The target was D,D-heptose 1,7-bisphosphate phosphatase from Bacillota.

Target sequence: MKVAFLDRDGTINLDYPDMDWKNVENPILLDGAITGMKLLNNQGFEIIIVSNQYIIGEGVITFEQFNSFHNQLLEVLAINNIRVLDSFICPHSRTDNCECCKPKTGLILQAIEKYPHIDLSESIMCGDSVSDLKCAKTMGLKFYGIDFGENAIKDLSCLPTLVR

Starting minibinder sequence: QSRPLSPKLEKLMEEFMDSEAEKKGPKSKEEVDKLIEQFANYFSNFGLSEAAKEQLKKLMEKVKKKMEKKLQ

Predicted complex (target, then binder):
Amino acid sequence: MKVAFLDRDGTINLDYPDMDWKNVENPILLDGAITGMKLLNNQGFEIIIVSNQYIIGEGVITFEQFNSFHNQLLEVLAINNIRVLDSFICPHSRTDNCECCKPKTGLILQAIEKYPHIDLSESIMCGDSVSDLKCAKTMGLKFYGIDFGENAIKDLSCLPTLVR
Amino acid sequence: QSRPLSPKLEKLMEEFMDSEAEKKGPKSKEEVDKLIEQFANYFSNFGLSEAAKEQLKKLMEKVKKKMEKKLQ
């Protein structure tokens, strides 16, 4: 099973400064996100969302606010016939020194534990931050950075059609 | 060493589970068991350590007991 591990904020949907998240109710998808995620599914990738959500543990948003936003995102994706296999989220404060907050690899390791047939050598990771790149390098995942890095892409629709 | 859930995060998770349980209103022990399984699946996506998973399991047992008590 090959997987596209996608960061959420700044990759799939519009991101905000941390303190502005308390006023955000609904996801706004980035240009190319729907097209790119459909392309990934059509090329045989399962999609797993991997996201740092330290604003939960830091008290900026509640679990209910996170859940409402995330479920609305998944609903928009489902209406567009995009399969998201699972989401793995780090809710810990940045001072909690947890094992799951990217660039640490805990979210990828938990995905592999739940889905032991994931083939990392045929899988990719995409994100908009250096923490995503470092996580991917540690796990040996091919990485595509939104507007940065060796394999920079403008948005998810620019993922190479040869990515398997 | 694994870290347990922070007290703040533990409280947020407990409040979420209590809120969802009230919305769905289980009518039988089988519905309680299904709802607890749905909570387990939902929280499995949160990148928790083994120690934090154990704490979540204890929280879910508390919610389960509250729901089963309401059925009596």

Nothing here was measured experimentally; all structures and binding effects are computational predictions.

The first mutant carried p.Phe43Trp in the binder's second helix and p.Phe46Met in the following loop. Neither phenylalanine had assignable contacts, because the starting design, which served as the baseline, could not be placed reliably on the target. The mutant underperformed in silico. Its placement was also uncertain, so no contact explained the decline.

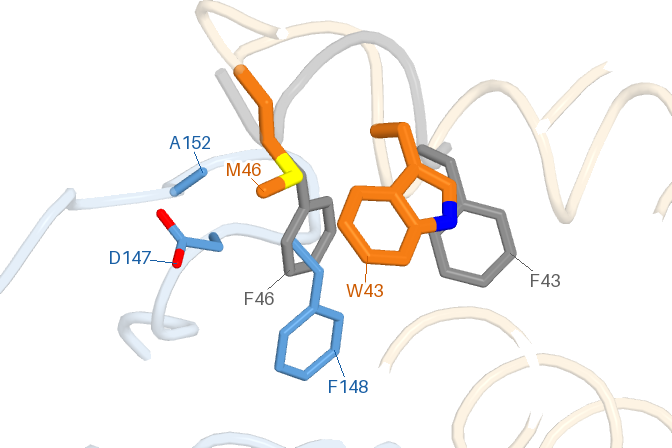
The swaps p.Phe43Trp and p.Phe46Met, with the earlier binder overlaid on the new pose, show old side chains in gray, new ones in orange and target Asp147, Phe148 and Ala152 in blue. These views use one predicted model apiece and draw its polar contacts as dashes; only those that persist from model to model count as bonds in the text.

The swap p.Leu48Ser replaced a binder loop leucine that likewise had no defined partner. Computed binding went up sharply, and this mutant became the baseline. The binder now took a well-defined position, with Ser48 just grazing target Gln110. So slight a contact hardly accounted for the gain, although a small polar residue may have helped the loop settle in this sequence.

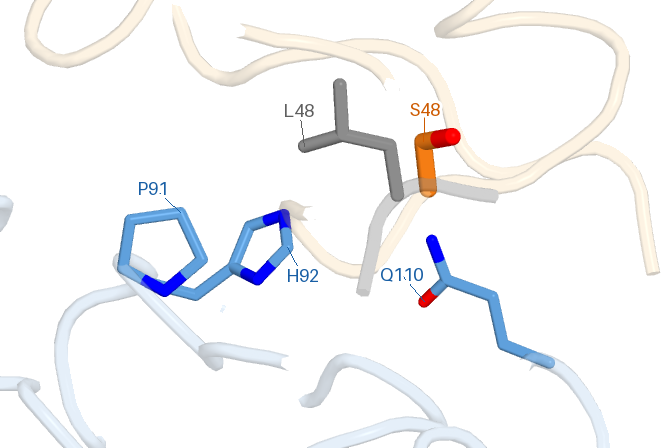
The swap p.Leu48Ser is shown with target Pro91, His92 and Gln110.

In the binder's first helix, p.Leu12Asn was combined with p.Phe16Asp. Both original residues lay against target Phe63, and the phenylalanine also met target Glu64. By the model, the mutant was far less likely to bind. It lost its defined placement, plausibly because polar groups made poor partners for an aromatic ring and the aspartate brought negative charge toward a glutamate.

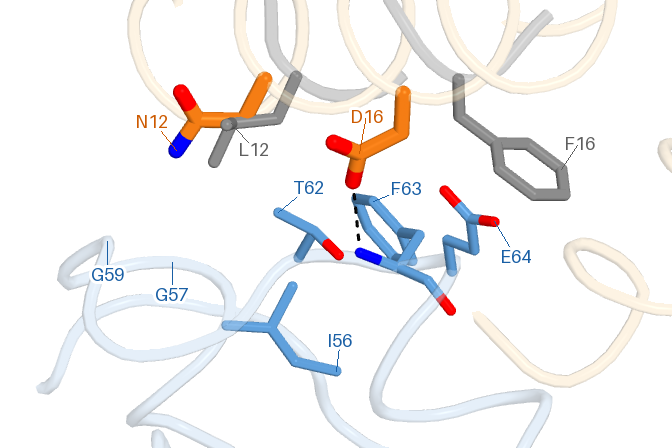
The swaps p.Leu12Asn and p.Phe16Asp appear with target Ile56, Gly57, Gly59, Thr62, Phe63 and Glu64.

The same helix next received p.Leu9Tyr and p.Lys23Ile. Binder Leu9 had nestled among target Phe63, Pro91 and His92, while binder Lys23 had formed a salt bridge with target Glu64. The pair was predicted to be strongly deleterious. No reliable arrangement of the complex remained. Tyrosine may have crowded the leucine's niche, and isoleucine could not supply an ion pair, but the two effects were not separable.

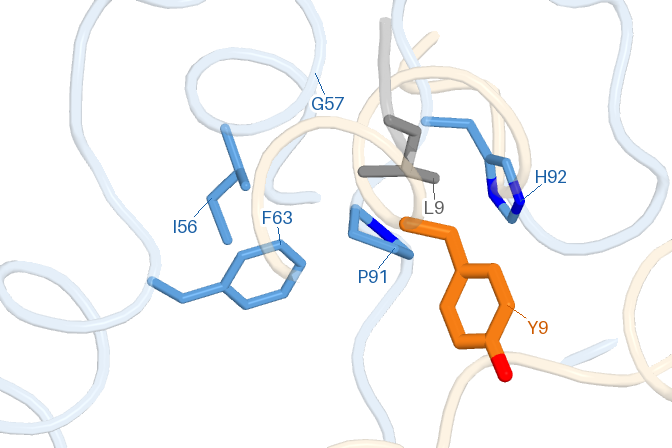
The swap p.Leu9Tyr, overlaid on the earlier design's pose, is shown with target Ile56, Gly57, Phe63, Pro91 and His92.

Taken alone, p.Leu12Asn altered a binder leucine that rested on target Phe63. The modelled interaction got weaker. The asparagine lay against target Thr62 and Phe63 and hydrogen-bonded to the backbone of target Ile56, Ile61 and Phe63, while binder Asn45 gained contact with target Phe88. The new bonds probably did not repay the cost of stripping water from an amide and giving up a hydrophobic side chain. The steeper fall of the earlier double mutant suggested that p.Phe16Asp had added harm of its own.

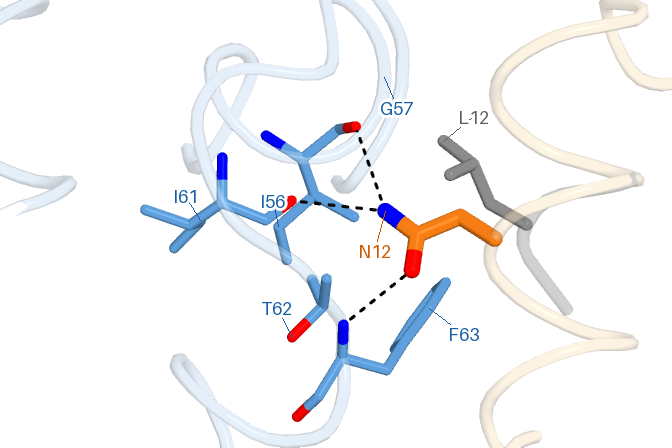
The swap p.Leu12Asn is shown with target Ile56, Gly57, Ile61, Thr62 and Phe63.

Another mutant paired p.Leu9Tyr with p.Lys53Arg. Binder Leu9 had contacted target Phe63, Pro91 and His92, whereas Lys53, in the binder's third helix, only skimmed target Glu113. Computed binding went down steeply, and the binder again had no dependable position. Since the arginine was a conservative change at the periphery, suspicion fell on the bulky tyrosine common to both mutants, though it was never tested alone.

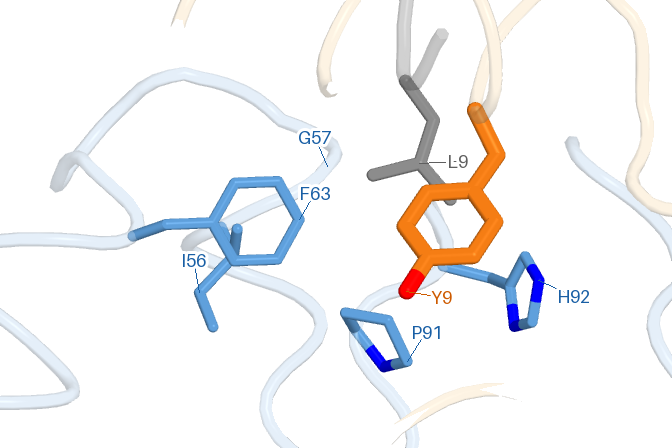
The swap p.Leu9Tyr appears among target Ile56, Gly57, Phe63, Pro91 and His92.

The swaps p.Phe16Tyr and p.Ser48Leu changed a first-helix ring that lay on target Phe63 and Glu64 and the loop serine near target Gln110. This mutant outperformed the baseline in silico by a wide margin and replaced it. Binder Tyr16 kept the ring contacts and added a hydrogen bond to target Asn67, while binder Leu48 merely brushed target His92.

With the leucine restored, the design differed from the start only by Tyr16, so that swap sufficed for a large predicted gain over the start and Ser48 was dispensable. Tyrosine probably suited the site by preserving an aromatic face while offering a hydroxyl to the polar rim.

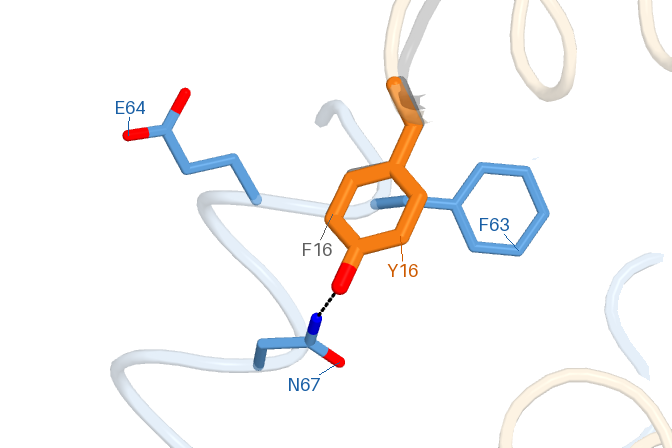
The swap p.Phe16Tyr is shown with target Phe63, Glu64 and Asn67.

Next came p.Arg3Leu and p.Tyr42Phe. Arg3, in the binder's N-terminal loop, had leaned on target Asn97 and hydrogen-bonded to its backbone; Tyr42, in the second helix, had met target Phe63 and Asn67. The modelled interaction got stronger, and both swaps were carried into the baseline. Binder Leu3 settled against target Asp96 and Cys98, and binder Phe42 retained the tyrosine's partners. Better nonpolar packing by the loop or removal of an unneeded hydroxyl could each have contributed.

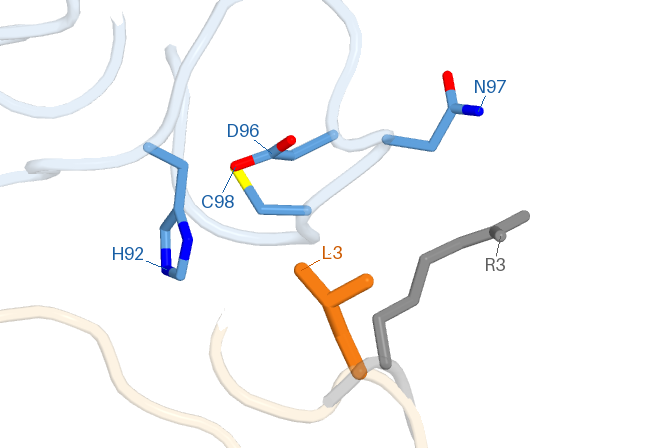
The swap p.Arg3Leu appears beside target His92, Asp96, Asn97 and Cys98.

The swap p.Ser6Lys, at a binder loop residue in faint contact with target Asp96, was joined by p.Asn45Phe in the second helix. Binder Asn45 had hydrogen-bonded to target Asp86 and the backbone of target Ser87, and its main chain had paired with that of target Ile89. The combination was predicted to be highly deleterious.

The lysine stayed as marginal as the serine. The phenylalanine kept the main-chain pairing and rested on target Ser87, but the amide's bonds vanished, as did backbone bonds from binder Ser44 and Phe46 to target Gln110. A new contact between binder Phe42 and target Phe66 apparently could not offset the damage to this polar network.

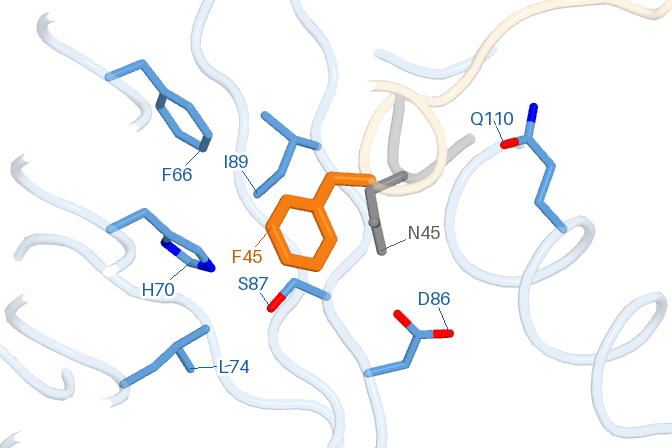
The swap p.Asn45Phe is shown with target Phe66, His70, Leu74, Asp86, Ser87, Ile89 and Gln110.

With p.Glu20Met, the binder's first helix gave up a negative charge that sat close to another on target Glu64. Computed binding was essentially unchanged, and the swap was not retained. Methionine made only glancing contact with that glutamate, which gained a hydrogen bond from binder Ser19. The original repulsion was perhaps mild, since water screens exposed charges.

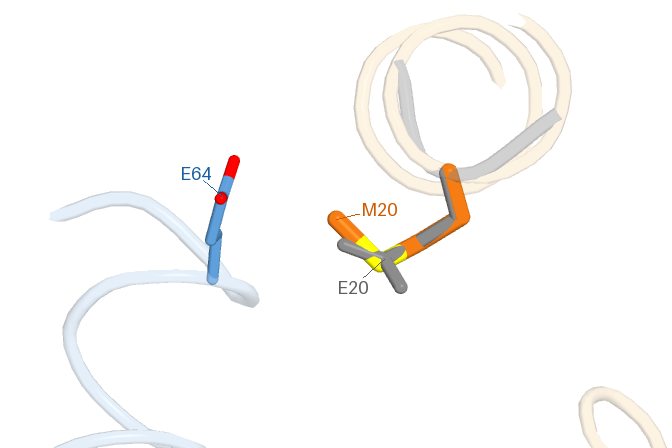
The swap p.Glu20Met appears beside target Glu64.

The swap p.Tyr16Ser removed a binder ring that, in this baseline, lay against target Phe63 and Glu64 without the earlier bond to target Asn67. The mutant was less likely to bind, by the model. Serine still reached target Phe63 but no longer Glu64, suggesting that a hydroxyl was no substitute for the reach and surface of the ring.

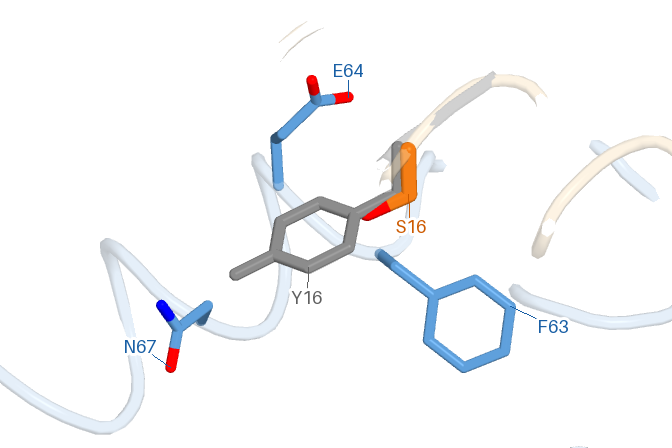
The swap p.Tyr16Ser is shown with target Phe63, Glu64 and Asn67.

Also in the first helix, p.Lys8Ala was paired with p.Ala21Phe. Binder Lys8 had donated a hydrogen bond to the backbone of target Glu58, and binder Ala21 had no consistent partner. The pair was predicted to be neutral, leaving the baseline in place. The new alanine just grazed target Gly57, and the phenylalanine found no lasting contact. The lysine's bond therefore seemed to be worth little, as is common for flexible surface side chains.

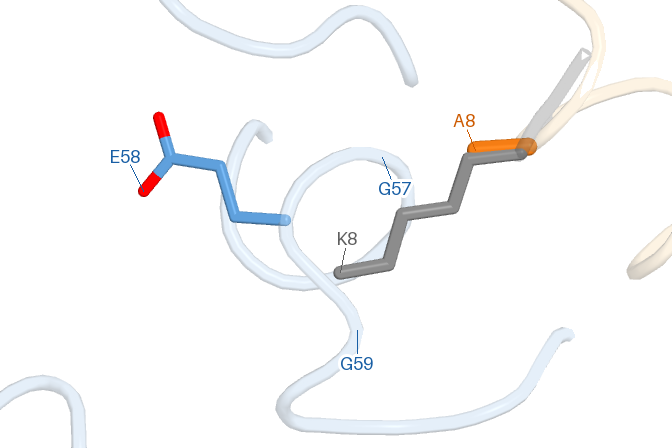
The swap p.Lys8Ala appears with target Gly57, Glu58 and Gly59.

The single swap p.Met13Tyr changed another first-helix residue that bore on target Phe63. The modelled interaction got much weaker. Tyrosine maintained that contact, but binder Phe43 lost its own with the same ring, and binder Leu3 left target Asp96 and Cys98, although binder Leu9 gained target His92. A rigid ring in place of flexible methionine probably displaced its neighbours, with effects reaching the N-terminal loop.

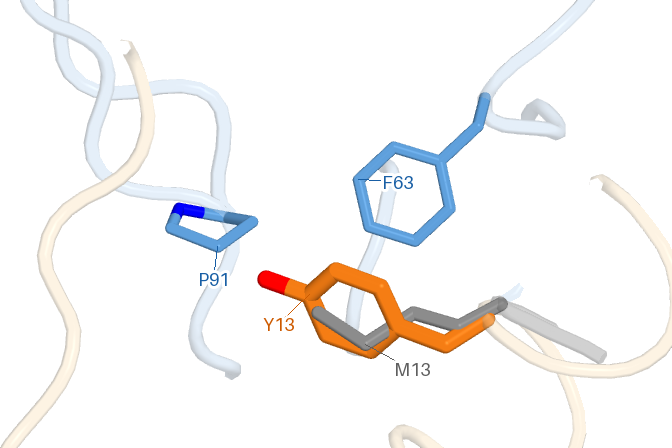
The swap p.Met13Tyr is shown with target Phe63 and Pro91.

Two beta-branched residues entered with p.Met13Ile and p.Phe46Val. Binder Met13 had touched target Phe63, while the loop residue Phe46 had spanned target Phe63, Phe66, Ile89 and Pro91 and bonded through its backbone to target Gln110. In silico, the mutant underperformed severely.

Isoleucine still met target Phe63. Valine kept the backbone bond and the aliphatic partners but reached neither target ring. Elsewhere, binder Leu9 gained target His92, and binder Asn45 touched target Phe88 and hydrogen-bonded to target Lys114. Lost aromatic packing was a likely cause of the decline, though a poor fit of isoleucine could not be excluded.

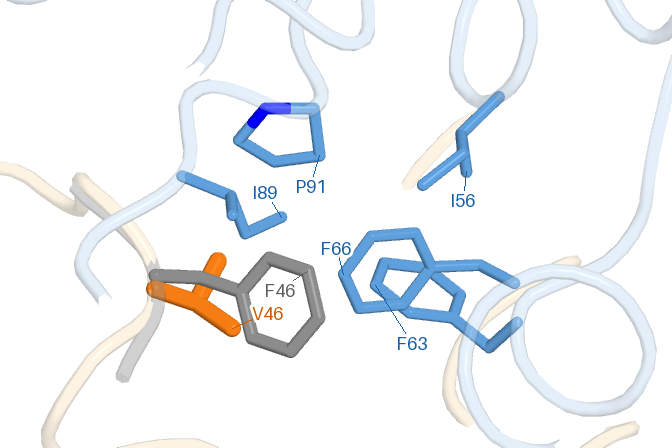
The swap p.Phe46Val appears among target Ile56, Phe63, Phe66, Ile89 and Pro91.

The next mutant combined p.Tyr16Met with p.Gly47Leu. Binder Tyr16 had covered target Phe63 and Glu64, and the loop glycine had shared a main-chain hydrogen bond with target Ile89. Computed binding went down markedly.

Both new residues preserved those interactions, the leucine added contacts with target Cys100, Gly106 and Gln110, and binder Ser19 bonded to target Glu64. However, hydrogen bonds were lost between binder Lys8 and target Glu58 and between the backbone of binder Phe46 and target Gln110. A side chain in place of glycine may have strained the loop, and removing the tyrosine ring may have added to the cost.

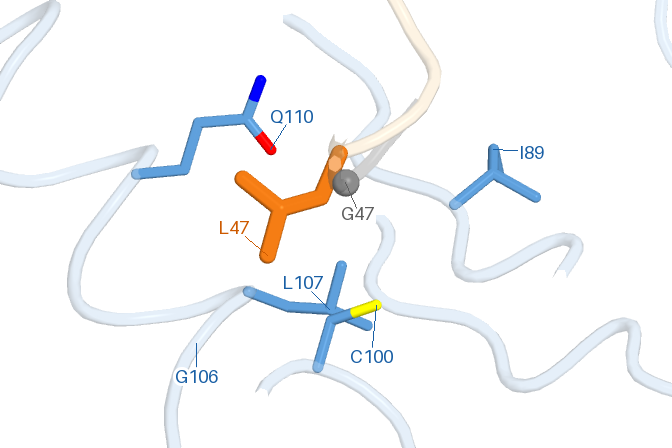
The swap p.Gly47Leu is shown with target Ile89, Cys100, Gly106, Leu107 and Gln110.

The swaps p.Phe42Glu and p.Leu48Gly replaced a second-helix ring seated on target Phe63 and Asn67 and a loop leucine at the fringe of target His92. The model made this mutant much less likely to bind and could not position it reliably. Burying a carboxylate beside an aromatic ring was probably costly, and glycine may also have loosened the loop.

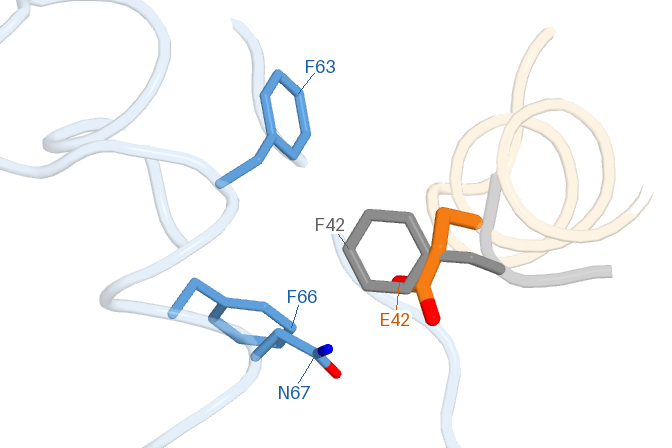
The swap p.Phe42Glu, overlaid on the earlier design's pose, appears with target Phe63, Phe66 and Asn67.

In another pairing, p.Ala21Phe accompanied p.Phe46Met. Binder Ala21 had no regular contact, whereas binder Phe46 lay across target Phe63, Phe66, Ile89 and Pro91. The swaps were predicted to be deleterious.

Methionine reached the same partners, but the backbone bonds from binder residues 44 and 46 to target Gln110 disappeared. Binder Leu9 again picked up target His92, and binder Asn45 gained target Phe88 and Lys114. Because p.Ala21Phe had been tolerated in an earlier pair, methionine was the likelier cause, perhaps seating the loop less firmly than a flat ring.

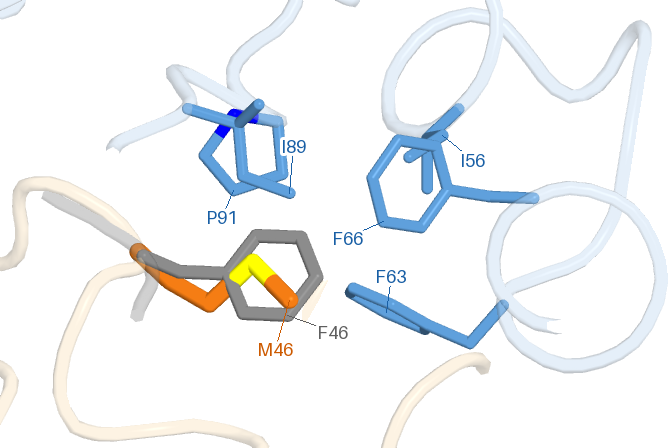
The swap p.Phe46Met is shown with target Ile56, Phe63, Phe66, Ile89 and Pro91.

The swap p.Leu3Ile was made together with p.Phe42His. Binder Leu3 had rested on target Asp96 and Cys98, and binder Phe42 on target Phe63 and Asn67. The modelled interaction got weaker. Isoleucine only skimmed target Asp96, Asn97 and Cys98. Histidine stayed against target Asn67 and hydrogen-bonded to it but left target Phe63, while binder Leu9 gained target His92. Both swaps appeared to loosen the packing, and either could have been responsible.

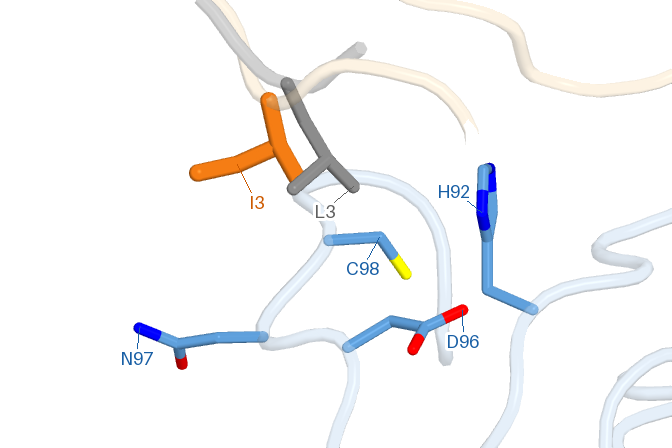
The swap p.Leu3Ile appears beside target His92, Asp96, Asn97 and Cys98.

The best design overall carried p.Arg3Leu, p.Phe16Tyr and p.Tyr42Phe. It had a confidently modelled interface and was predicted to be far more likely to bind than the start.

Final sequence: QSLPLSPKLEKLMEEYMDSEAEKKGPKSKEEVDKLIEQFANFFSNFGLSEAAKEQLKKLMEKVKKKMEKKLQ

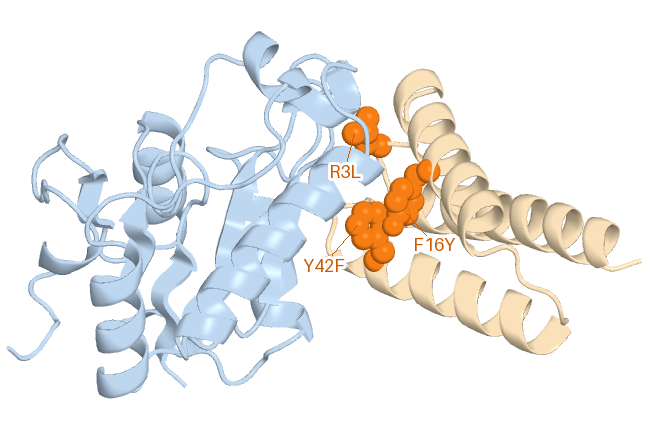
The whole final complex shows the target in pale blue and the binder in pale orange, with side chains that differ from the start as orange spheres.

On this target, the predictions favored a closely fitted nonpolar collar around target Phe63, built from binder Leu9, Leu12, Met13, Tyr16, Phe42, Phe43 and Phe46. Among the residues compared, they preferred leucine at binder positions 9 and 12, flexible methionine at 13, tyrosine at 16 and phenylalanine at 42 and 46, with leucine at 3 against target Asp96 and Cys98. Several of these preferences rested on paired swaps. Beside the collar, they favored a polar anchor: the amide of binder Asn45 bonded to target Asp86 and Ser87, and the backbone from binder Ser44 to Gly47 bonded to target Ile89 and Gln110.

Binder positions 8, 20 and 21 appeared tolerant. The changes to avoid, by the model, were bulky rings at 9, 13 or 45, small polar or charged residues in the collar, loss of the ring at 16 or 46, and probably a large side chain at 47. Added contacts did not rescue computed binding when they came at the expense of the nonpolar fit or the anchor's hydrogen bonds.